Mutations in a minibinder against a cassava Bet v I/Major latex protein domain-containing protein

The binder covered two neighbouring surfaces of the target, a Bet v I/Major latex protein domain-containing protein from Manihot esculenta. One was an exposed strand edge bearing basic side chains, and the other was a helical stretch rich in aromatic residues and alanines.

Target sequence: MSVVSAEGGVRVKIRTSPDMFWNYIQHSKKYFPKAANSLYLSISSDSKNGNVRHVTYGPRAENIKKSTETITKNDRGEFAYTVTGGDILTRFPVTNFKAVIRYPRDQWVSWTWTYNYTSDKEEDAISVDKEMSEIASETLAKVDYYVQSESFNFAAANFAAAAKLQAQAS

Starting minibinder, 69 residues: MREYFASREYEDFSEVTRLLEEVLRLRRAGDRRAERRVARVFRRRARSLARRTGDRSLARRILRVLRLI

Here is the predicted structure of the unmutated complex.
């Protein structure tokens, strides 16, 4: 029985400006539950360590219901975290689950991860990789949709304001 | 690694937003003839999206803009 290293991830083609999109990724505690409310019930900061967060997934998630994550990087280029508790580690199980969401390049955003499993747990590793791929792809697509919806709302508000000013000037 | 693309509905959404921005840009530039041309395209695309979308909040917001444009 040996320890196997594995990788997984998704790439999603986005339609919004990378800078706008990235702001929502960097503030994912606020925006993931708003953009994907059937997938994220809540994301809260740990009371003792602000770099630690607790994710409670919603009914769209099959087996990964709770995750404790330690944020290891959050800057202009990457949002990175290590899973330090919850279902990924306890239900499959896998170890050393680390993930990175990367700033979009050519309108492609990637969310990738690495993990370990013992060789007798290959089916569990396939299962976690599949479920994480489904969560990640849906999340990124729904965040992109949310950013687009905010862009439309802004354009609509600007148009309404311009129309009001024009009516007042007459 | 799997690659995911936007649905056709979402592609139409981004186009509707672009058209609305263009209408406003042309209005601010005083180009009323071009504004009216782009506004006609916007209305057609926006009505189609509002009918097809399952996002009821988006549909209501589109219909509100259509009343102003």
């Amino acid at each position: 029985m040996s320890v196997v290293s594995a990788e997984g991830g998704v790439r999603v083609k986005i339609r919004t400006s990378p800078d706008m999109f990235w702001n929502y990724i960097q503030h994912s505690k606020k925006y993931f539950p708003k953009a994907a409310n059937s997938l994220y019930l809540s994301i809260s900061s740990d009371s003792k360590n602000g770099n630690v967060r607790h994710v409670t997934y919603g009914p769209r998630a099959e087996n990964i219901k709770k995750s404790t994550e330690t944020i290891t990087k959050n800057d202009r280029g990457e949002f990175a975290y290590t899973v330090t508790g919850g279902d990924i580690l306890t239900r499959f199980p896998v170890t050393n689950f680390k993930a990175v969401i990367r700033y979009p390049r050519d309108q492609w955003v990637s969310w990738t991860w690495t993990y370990n499993y013992t060789s007798d747990k290959e089916e569990d590793a396939i299962s976690v990789d599949k479920e994480m791929s489904e969560i990640a792809s849906e999340t990124l697509a729904k965040v992109d949709y949310y950013v687009q919806s905010e862009s439309f709302n802004f354009a609509a508000a600007n148009f309404a304001a311009a129309a009001k000013l024009q009516a007042q000037a007459s | 690694m799997r690659e995911y693309f936007a649905s056709r509905e979402y592609e139409d959404f981004s186009e509707v937003t672009r058209l609305l921005e263009e209408v406003l840009r042309l209005r601010r530039a005083g180009d009323r003839r071009a504004e009216r041309r782009v506004a006609r395209v916007f209305r057609r695309r926006a009505r189609s999206l509002a009918r097809r979308t399952g996002d009821r909040s988006l549909a209501r917001r589109i219909l509100r803009v259509l009343r102003l444009i």

At the start, the binder's N-terminal loop lay along target residues G9 to K13, while its first and third helices met the target between Y145 and A160. All structures and binding effects were computed, not measured, and may be in error. Each round mutated the working design, the best binder up to that point, and mutations were carried forward only when the variant improved on it.

Round 1 combined Y to L at position 4, A to R at position 6 and R to L at position 61. With the starting design as the baseline, predicted affinity fell sharply. Binder Y4 had rested against target V10, V12 and S137, binder A6 had grazed target K13 and R15, and binder R61 had hydrogen-bonded to target N153. The variant could not be placed reliably on the target, and the loss could not be assigned to any one mutation.

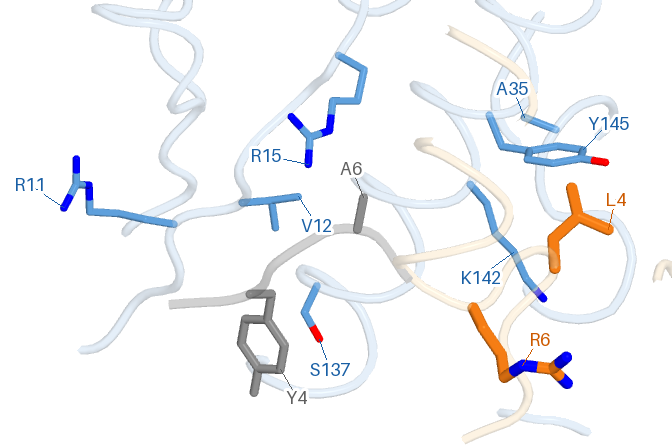
Y to L at position 4 and A to R at position 6, laid onto the earlier pose, with old side chains gray, new ones orange and target residues including R11, V12, R15 and S137 blue. In every panel, a dashed line is a polar contact in that particular model; a bond that most other predictions lack is treated as absent in the text.

Round 2 changed E to K at position 11, which placed predicted binding below that of the working design. In the binder's first helix, E11 had formed a salt bridge with target R15. Lysine still touched that arginine but could not pair with it, so replacing an attraction with like charges probably caused the loss.

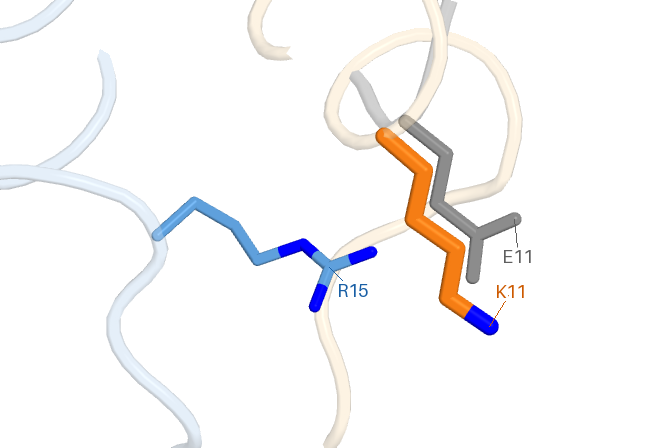
E to K at position 11, beside target R15.

In round 3, R to M at position 2 of the binder's loop weakened modelled binding. Both residues made the same backbone hydrogen bond with target R11, so the contacts did not explain the decline. The arginine's positive charge may have contributed at longer range.

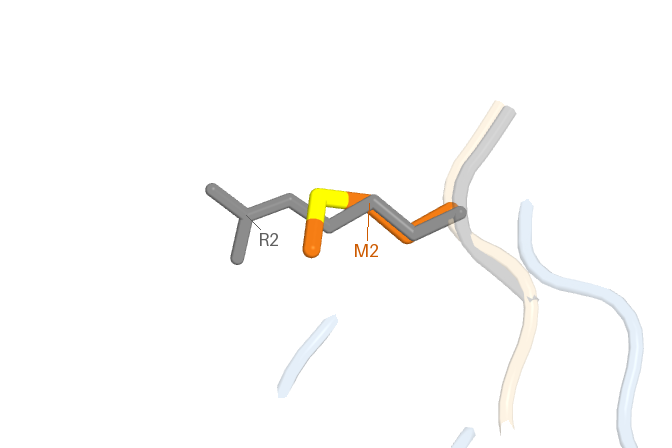
R to M at position 2, with no target residue close enough to be drawn.

Round 4 tested R to D at position 2, which lowered predicted affinity relative to the working design. The pose shifted, the backbone bond to target R11 disappeared, and binder M1 came away from target G9, V10 and R11. The aspartate ended up near target E138, suggesting that repulsion between the two acids played a part.

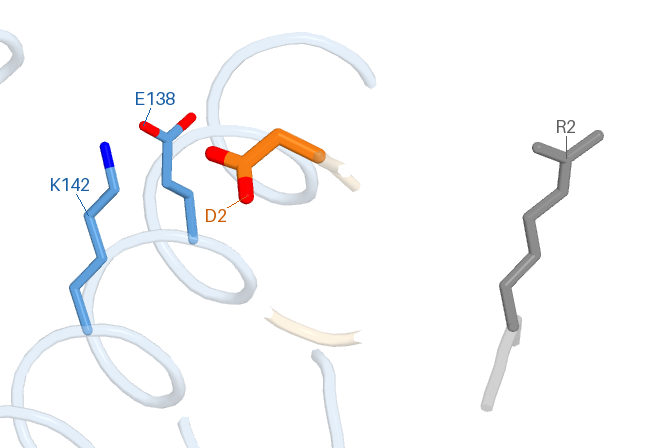
R to D at position 2, near target E138 and K142, with the old binder laid onto the new pose.

Round 5 introduced Y to K at position 4, S to F at position 14 and L to V at position 58. The prediction put this variant far below the working design. Binder K4 kept the backbone bonds to the strand but lost the tyrosine's packing with target V10, V12 and S137. Binder F14 gained contact with target R15 and Q148, while binder D55 and I62, near the shortened V58, lost their hold on target Y145 and F152, respectively. Poorer packing at either surface could have been responsible.

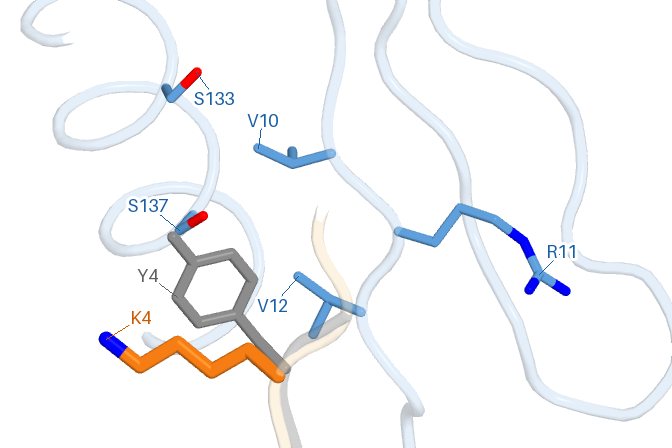
Y to K at position 4, among target V10, R11, V12, S133 and S137.

In round 6, Y to F at position 10 strengthened predicted binding, and the variant became the working design. The tyrosine, in the binder's first helix, had leaned only on target Y145, whereas phenylalanine also reached target R15, D144 and Q148. Binder A6 settled against target R15 as well. A closer fit of the ring among these side chains was a plausible source of the gain.

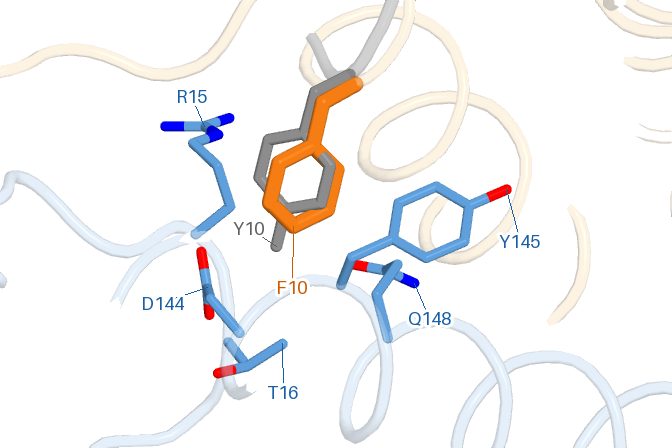
Y to F at position 10, with target R15, D144, Y145 and Q148.

Round 7 changed L to W at position 58, and against the new baseline computed affinity dropped steeply. The leucine, in the binder's third helix, had only brushed target Y145. Tryptophan hydrogen-bonded to that residue and pressed against it and target S149 and F152. These added contacts did not account for the loss, although the bulky ring may have crowded the site.

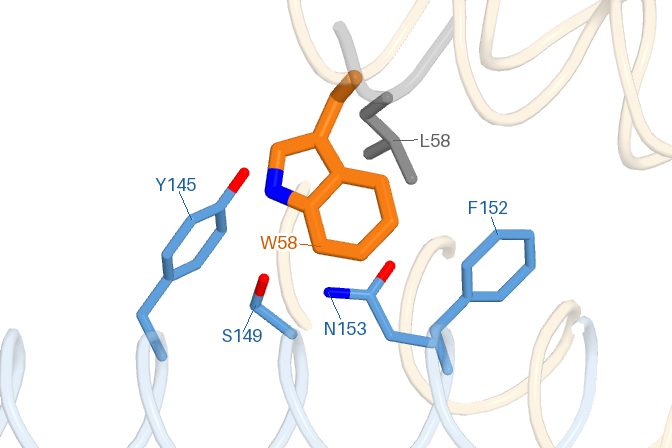
L to W at position 58, facing target Y145, S149, F152 and N153.

Round 8, T to V at position 17, came out about level with the working design in predicted binding and was not kept. Valine resembles threonine in shape, and it preserved the first helix's packing with target S151 and F152 while replacing a hydrogen bond to target Q148 with simple contact. The hydroxyl therefore appeared dispensable.

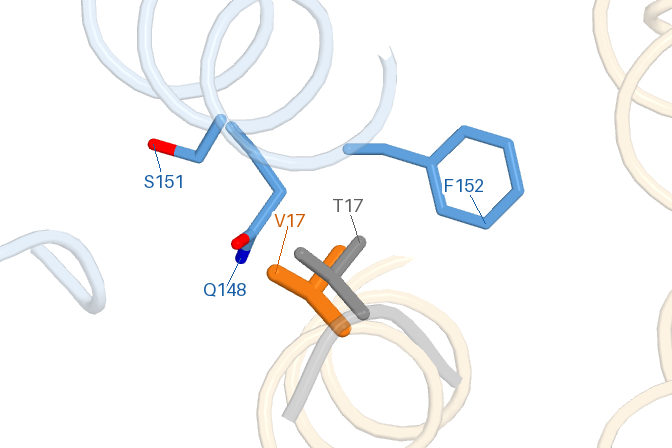
T to V at position 17, next to target Q148, S151 and F152.

Round 9 brought together E to S at position 3, L to F at position 20 and L to R at position 58, which greatly weakened modelled binding. Binder E3 had paired with target R11 and touched target W108, binder L20 had sat among target F152, A155, A156 and F159, and binder L58 had lain near target Y145. No dependable pose emerged, so the new contacts and each mutation's share of the loss were unknown.

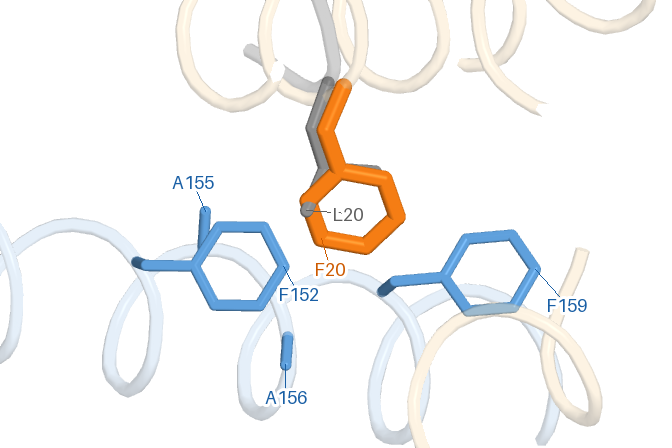
L to F at position 20, with target F152, A155, A156 and F159.

In round 10, L to V at position 20 lowered expected affinity from that of the working design. From its place in the first helix, valine reached target A155 but no longer F152, A156 or F159. Binder V16 and V23 picked up contacts with the two phenylalanines, apparently too little to make up for leucine's longer reach into this nonpolar patch.

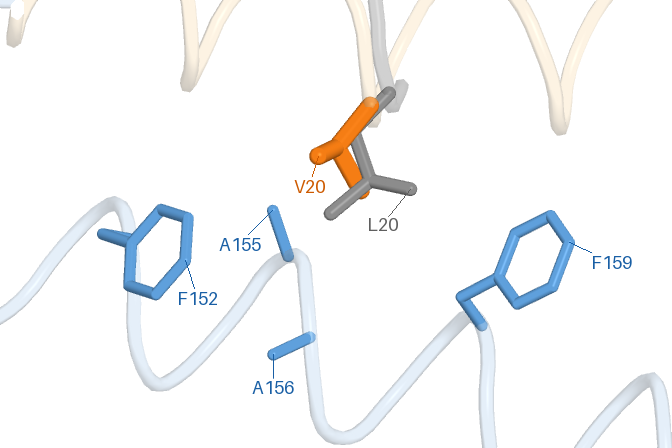
L to V at position 20, opposite target F152, A155, A156 and F159.

Round 11 changed E to P at position 3, and the calculation placed it below the working design. Proline kept neither the salt bridge to target R11 nor the contact with target W108, and binder M1 lifted off target G9, V10 and R11. Because proline restricts the backbone, it may have disturbed the loop's alignment with the strand.

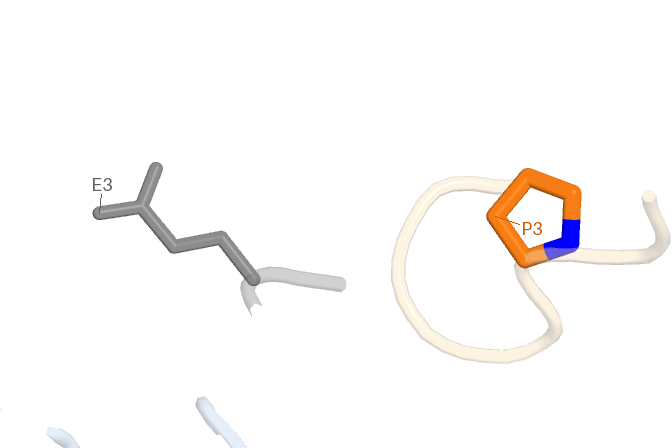
E to P at position 3, with the old binder laid onto the new pose and no target residue near enough to show.

In round 12, F to G at position 13 severely weakened predicted binding. The binder's phenylalanine had spanned target Y145, Q148, S149 and F152, whereas glycine scarcely met Q148. Binder T17 also lost its hydrogen bond to target Q148. Removing the ring probably left a gap in the interface, and glycine's flexibility may have loosened the first helix too.

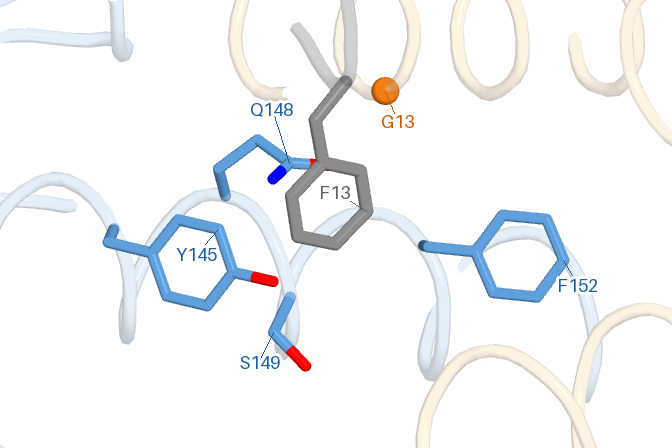
F to G at position 13, against target Y145, Q148, S149 and F152.

Round 13 combined M to Y at position 1, A to I at position 6 and L to M at position 24, lowering computed affinity relative to the working design. Binder Y1 lacked the methionine's contact with target V10, binder I6 no longer rested on target R15, and binder M24 kept the contacts with target N158 and F159. The salt bridge from binder E11 to target R15 also vanished. These changes pointed toward the region around the loop without singling out a mutation.

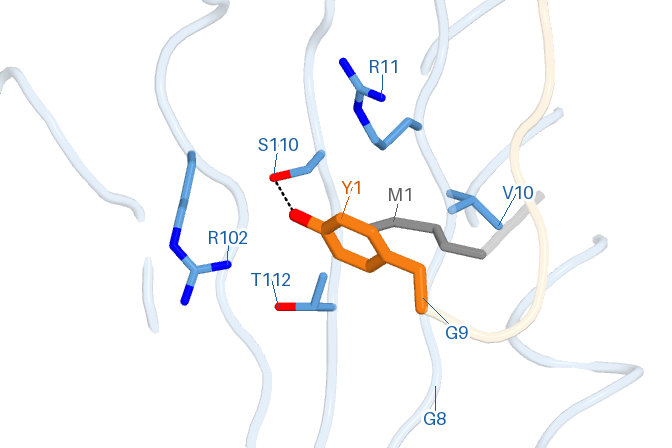
M to Y at position 1, near target G9, V10, R11 and T112.

Round 14, R to Y at position 61, fell far below the working design in predicted binding. The arginine, in the binder's third helix, had lain against target N153, and tyrosine extended that contact to target F152 and A156. The contacts gave no clear reason for the loss, though a rigid ring may have suited the site less than a flexible, charged chain.

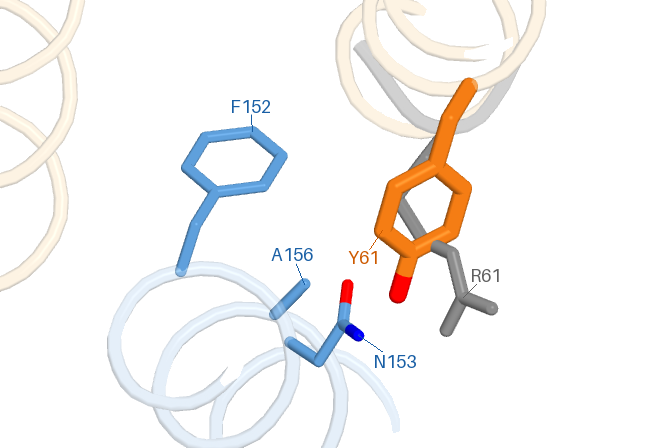
R to Y at position 61, beside target F152, N153 and A156.

In round 15, E to F at position 3, F to D at position 13 and L to M at position 24 together weakened modelled binding by a large margin. The variant's placement was too uncertain to show what became of the contacts with target R11 and W108 or with N158 and F159. Putting an acid where binder F13 had met target Y145 and F152 was a likely contributor, given round 12, but it was not tested alone.

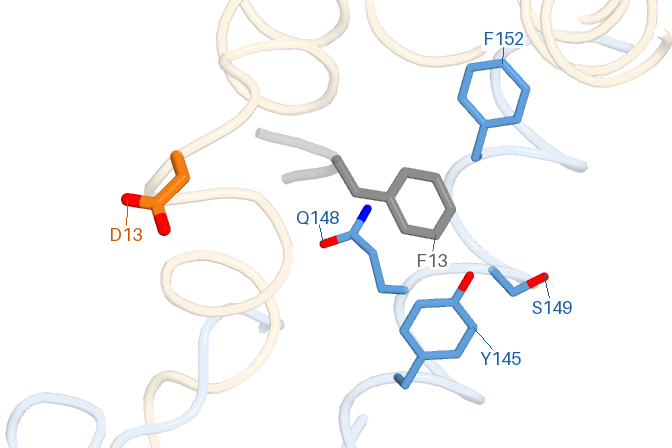
F to D at position 13, laid onto the earlier pose, with target Y145, Q148, S149 and F152.

Round 16 introduced E to G at position 3, S to V at position 14 and L to F at position 68, and predicted affinity was much lower than baseline. Binder G3 had no lasting contact with the target, and binder M1 again left target G9, V10 and R11. Binder V14 touched target Q148 in place of R15, and binder F68 kept target F159 but lost A160. The loop's behaviour echoed round 11, although any of the mutations could have contributed.

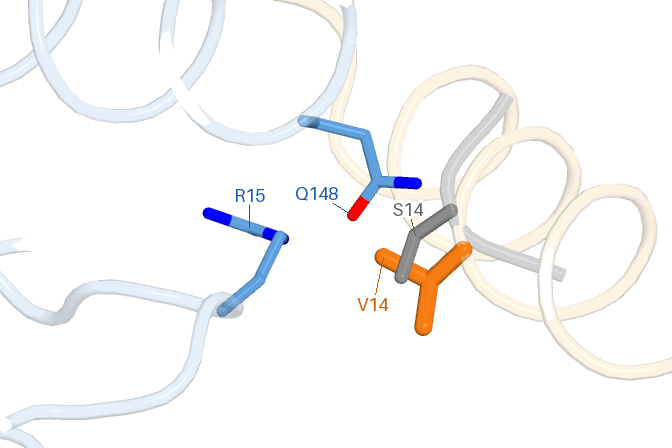
S to V at position 14, with target R15 and Q148.

Round 17 changed E to Q at position 3, which was predicted to bind about as well as the working design and was not adopted. Glutamine gave up the salt bridge to target R11 but stayed against target W108. Set beside the proline and glycine variants, this suggested that reaching W108 and keeping the loop in place mattered more than the negative charge.

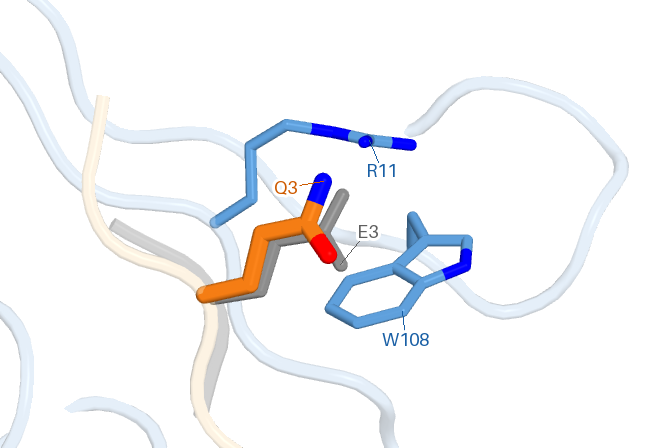
E to Q at position 3, alongside target R11 and W108.

In round 18, A to P at position 6, S to A at position 14 and R to F at position 27 strengthened predicted binding, and all three entered the working design. Binder P6 added target K13 to its contact with R15, and binder A14 stayed against target R15. Where binder R27 had met only target F159, F27 also covered A162, A163 and Q166. Binder V23 took over from L20 in touching target F159. Wider nonpolar coverage, a stiffer loop and alanine's preference for helices could each have helped, but their effects were not separated.

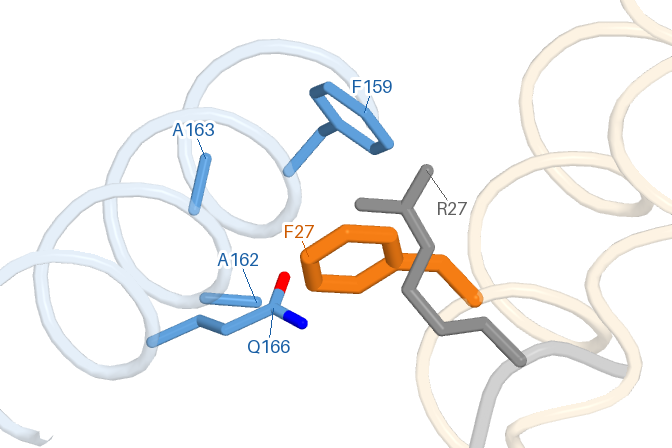
R to F at position 27, with target F159, A162, A163 and Q166.

Round 19 combined F to Y at position 10, F to Y at position 27 and S to E at position 57. Computed affinity stayed near that of the working design, which was retained. Binder Y10 kept the ring's contacts and added hydrogen bonds to target D144. Binder Y27 bonded to the backbone of target A162 but lost A163, and binder position 57 remained out of steady contact. The new bonds brought no evident net gain. Tyrosine now packed as broadly at position 10 as phenylalanine had, suggesting that the ring's seating mattered more than the hydroxyl itself.

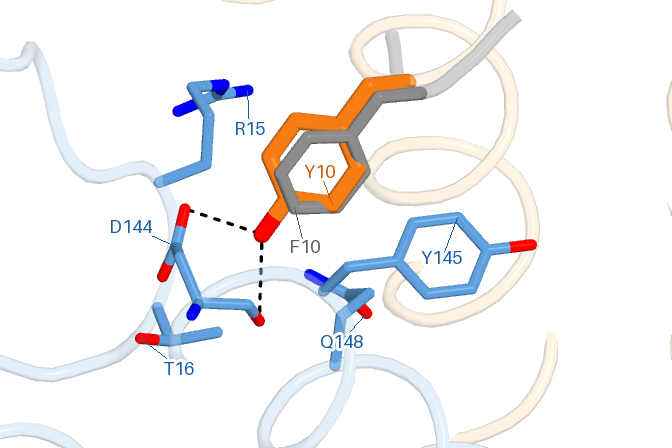
F to Y at position 10, among target R15, D144, Y145 and Q148.

The best design overall came from round 18 and was predicted to bind far better than the start, with a confidently modelled interface. It carried A to P at position 6, Y to F at position 10, S to A at position 14 and R to F at position 27.

Final sequence: MREYFPSREFEDFAEVTRLLEEVLRLFRAGDRRAERRVARVFRRRARSLARRTGDRSLARRILRVLRLI

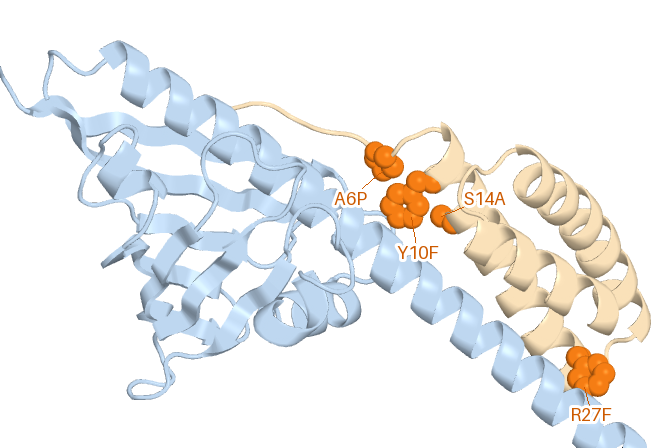
The whole final complex, with the target pale blue, the binder pale orange and the side chains that differ from the start as orange spheres.

Along the target's helical surface, the predictions favored a row of aromatic and nonpolar side chains on the binder's first helix. The clearest cases were a well-seated ring at position 10 against target Y145, phenylalanine at 13 reaching target F152, and leucine at 20 over target A155 and A156. Binder position 17 accepted threonine or valine. Phenylalanine at 27, proline at 6 and alanine at 14 were favored as a set.

At and beside the strand edge, the predictions favored a binder loop held by backbone bonds to target R11 and K13, with arginine at position 2 and glutamate or glutamine at 3 against target W108, together with glutamate at 11 paired with target R15. Binder M1 and Y4 supplied packing along the strand, though neither was mutated alone. The predictions disfavored proline at binder position 3, a charge reversal at 2 or 11, smaller side chains at 13 or 20, and bulky rings in place of L58 or R61, even when those rings touched more of the target.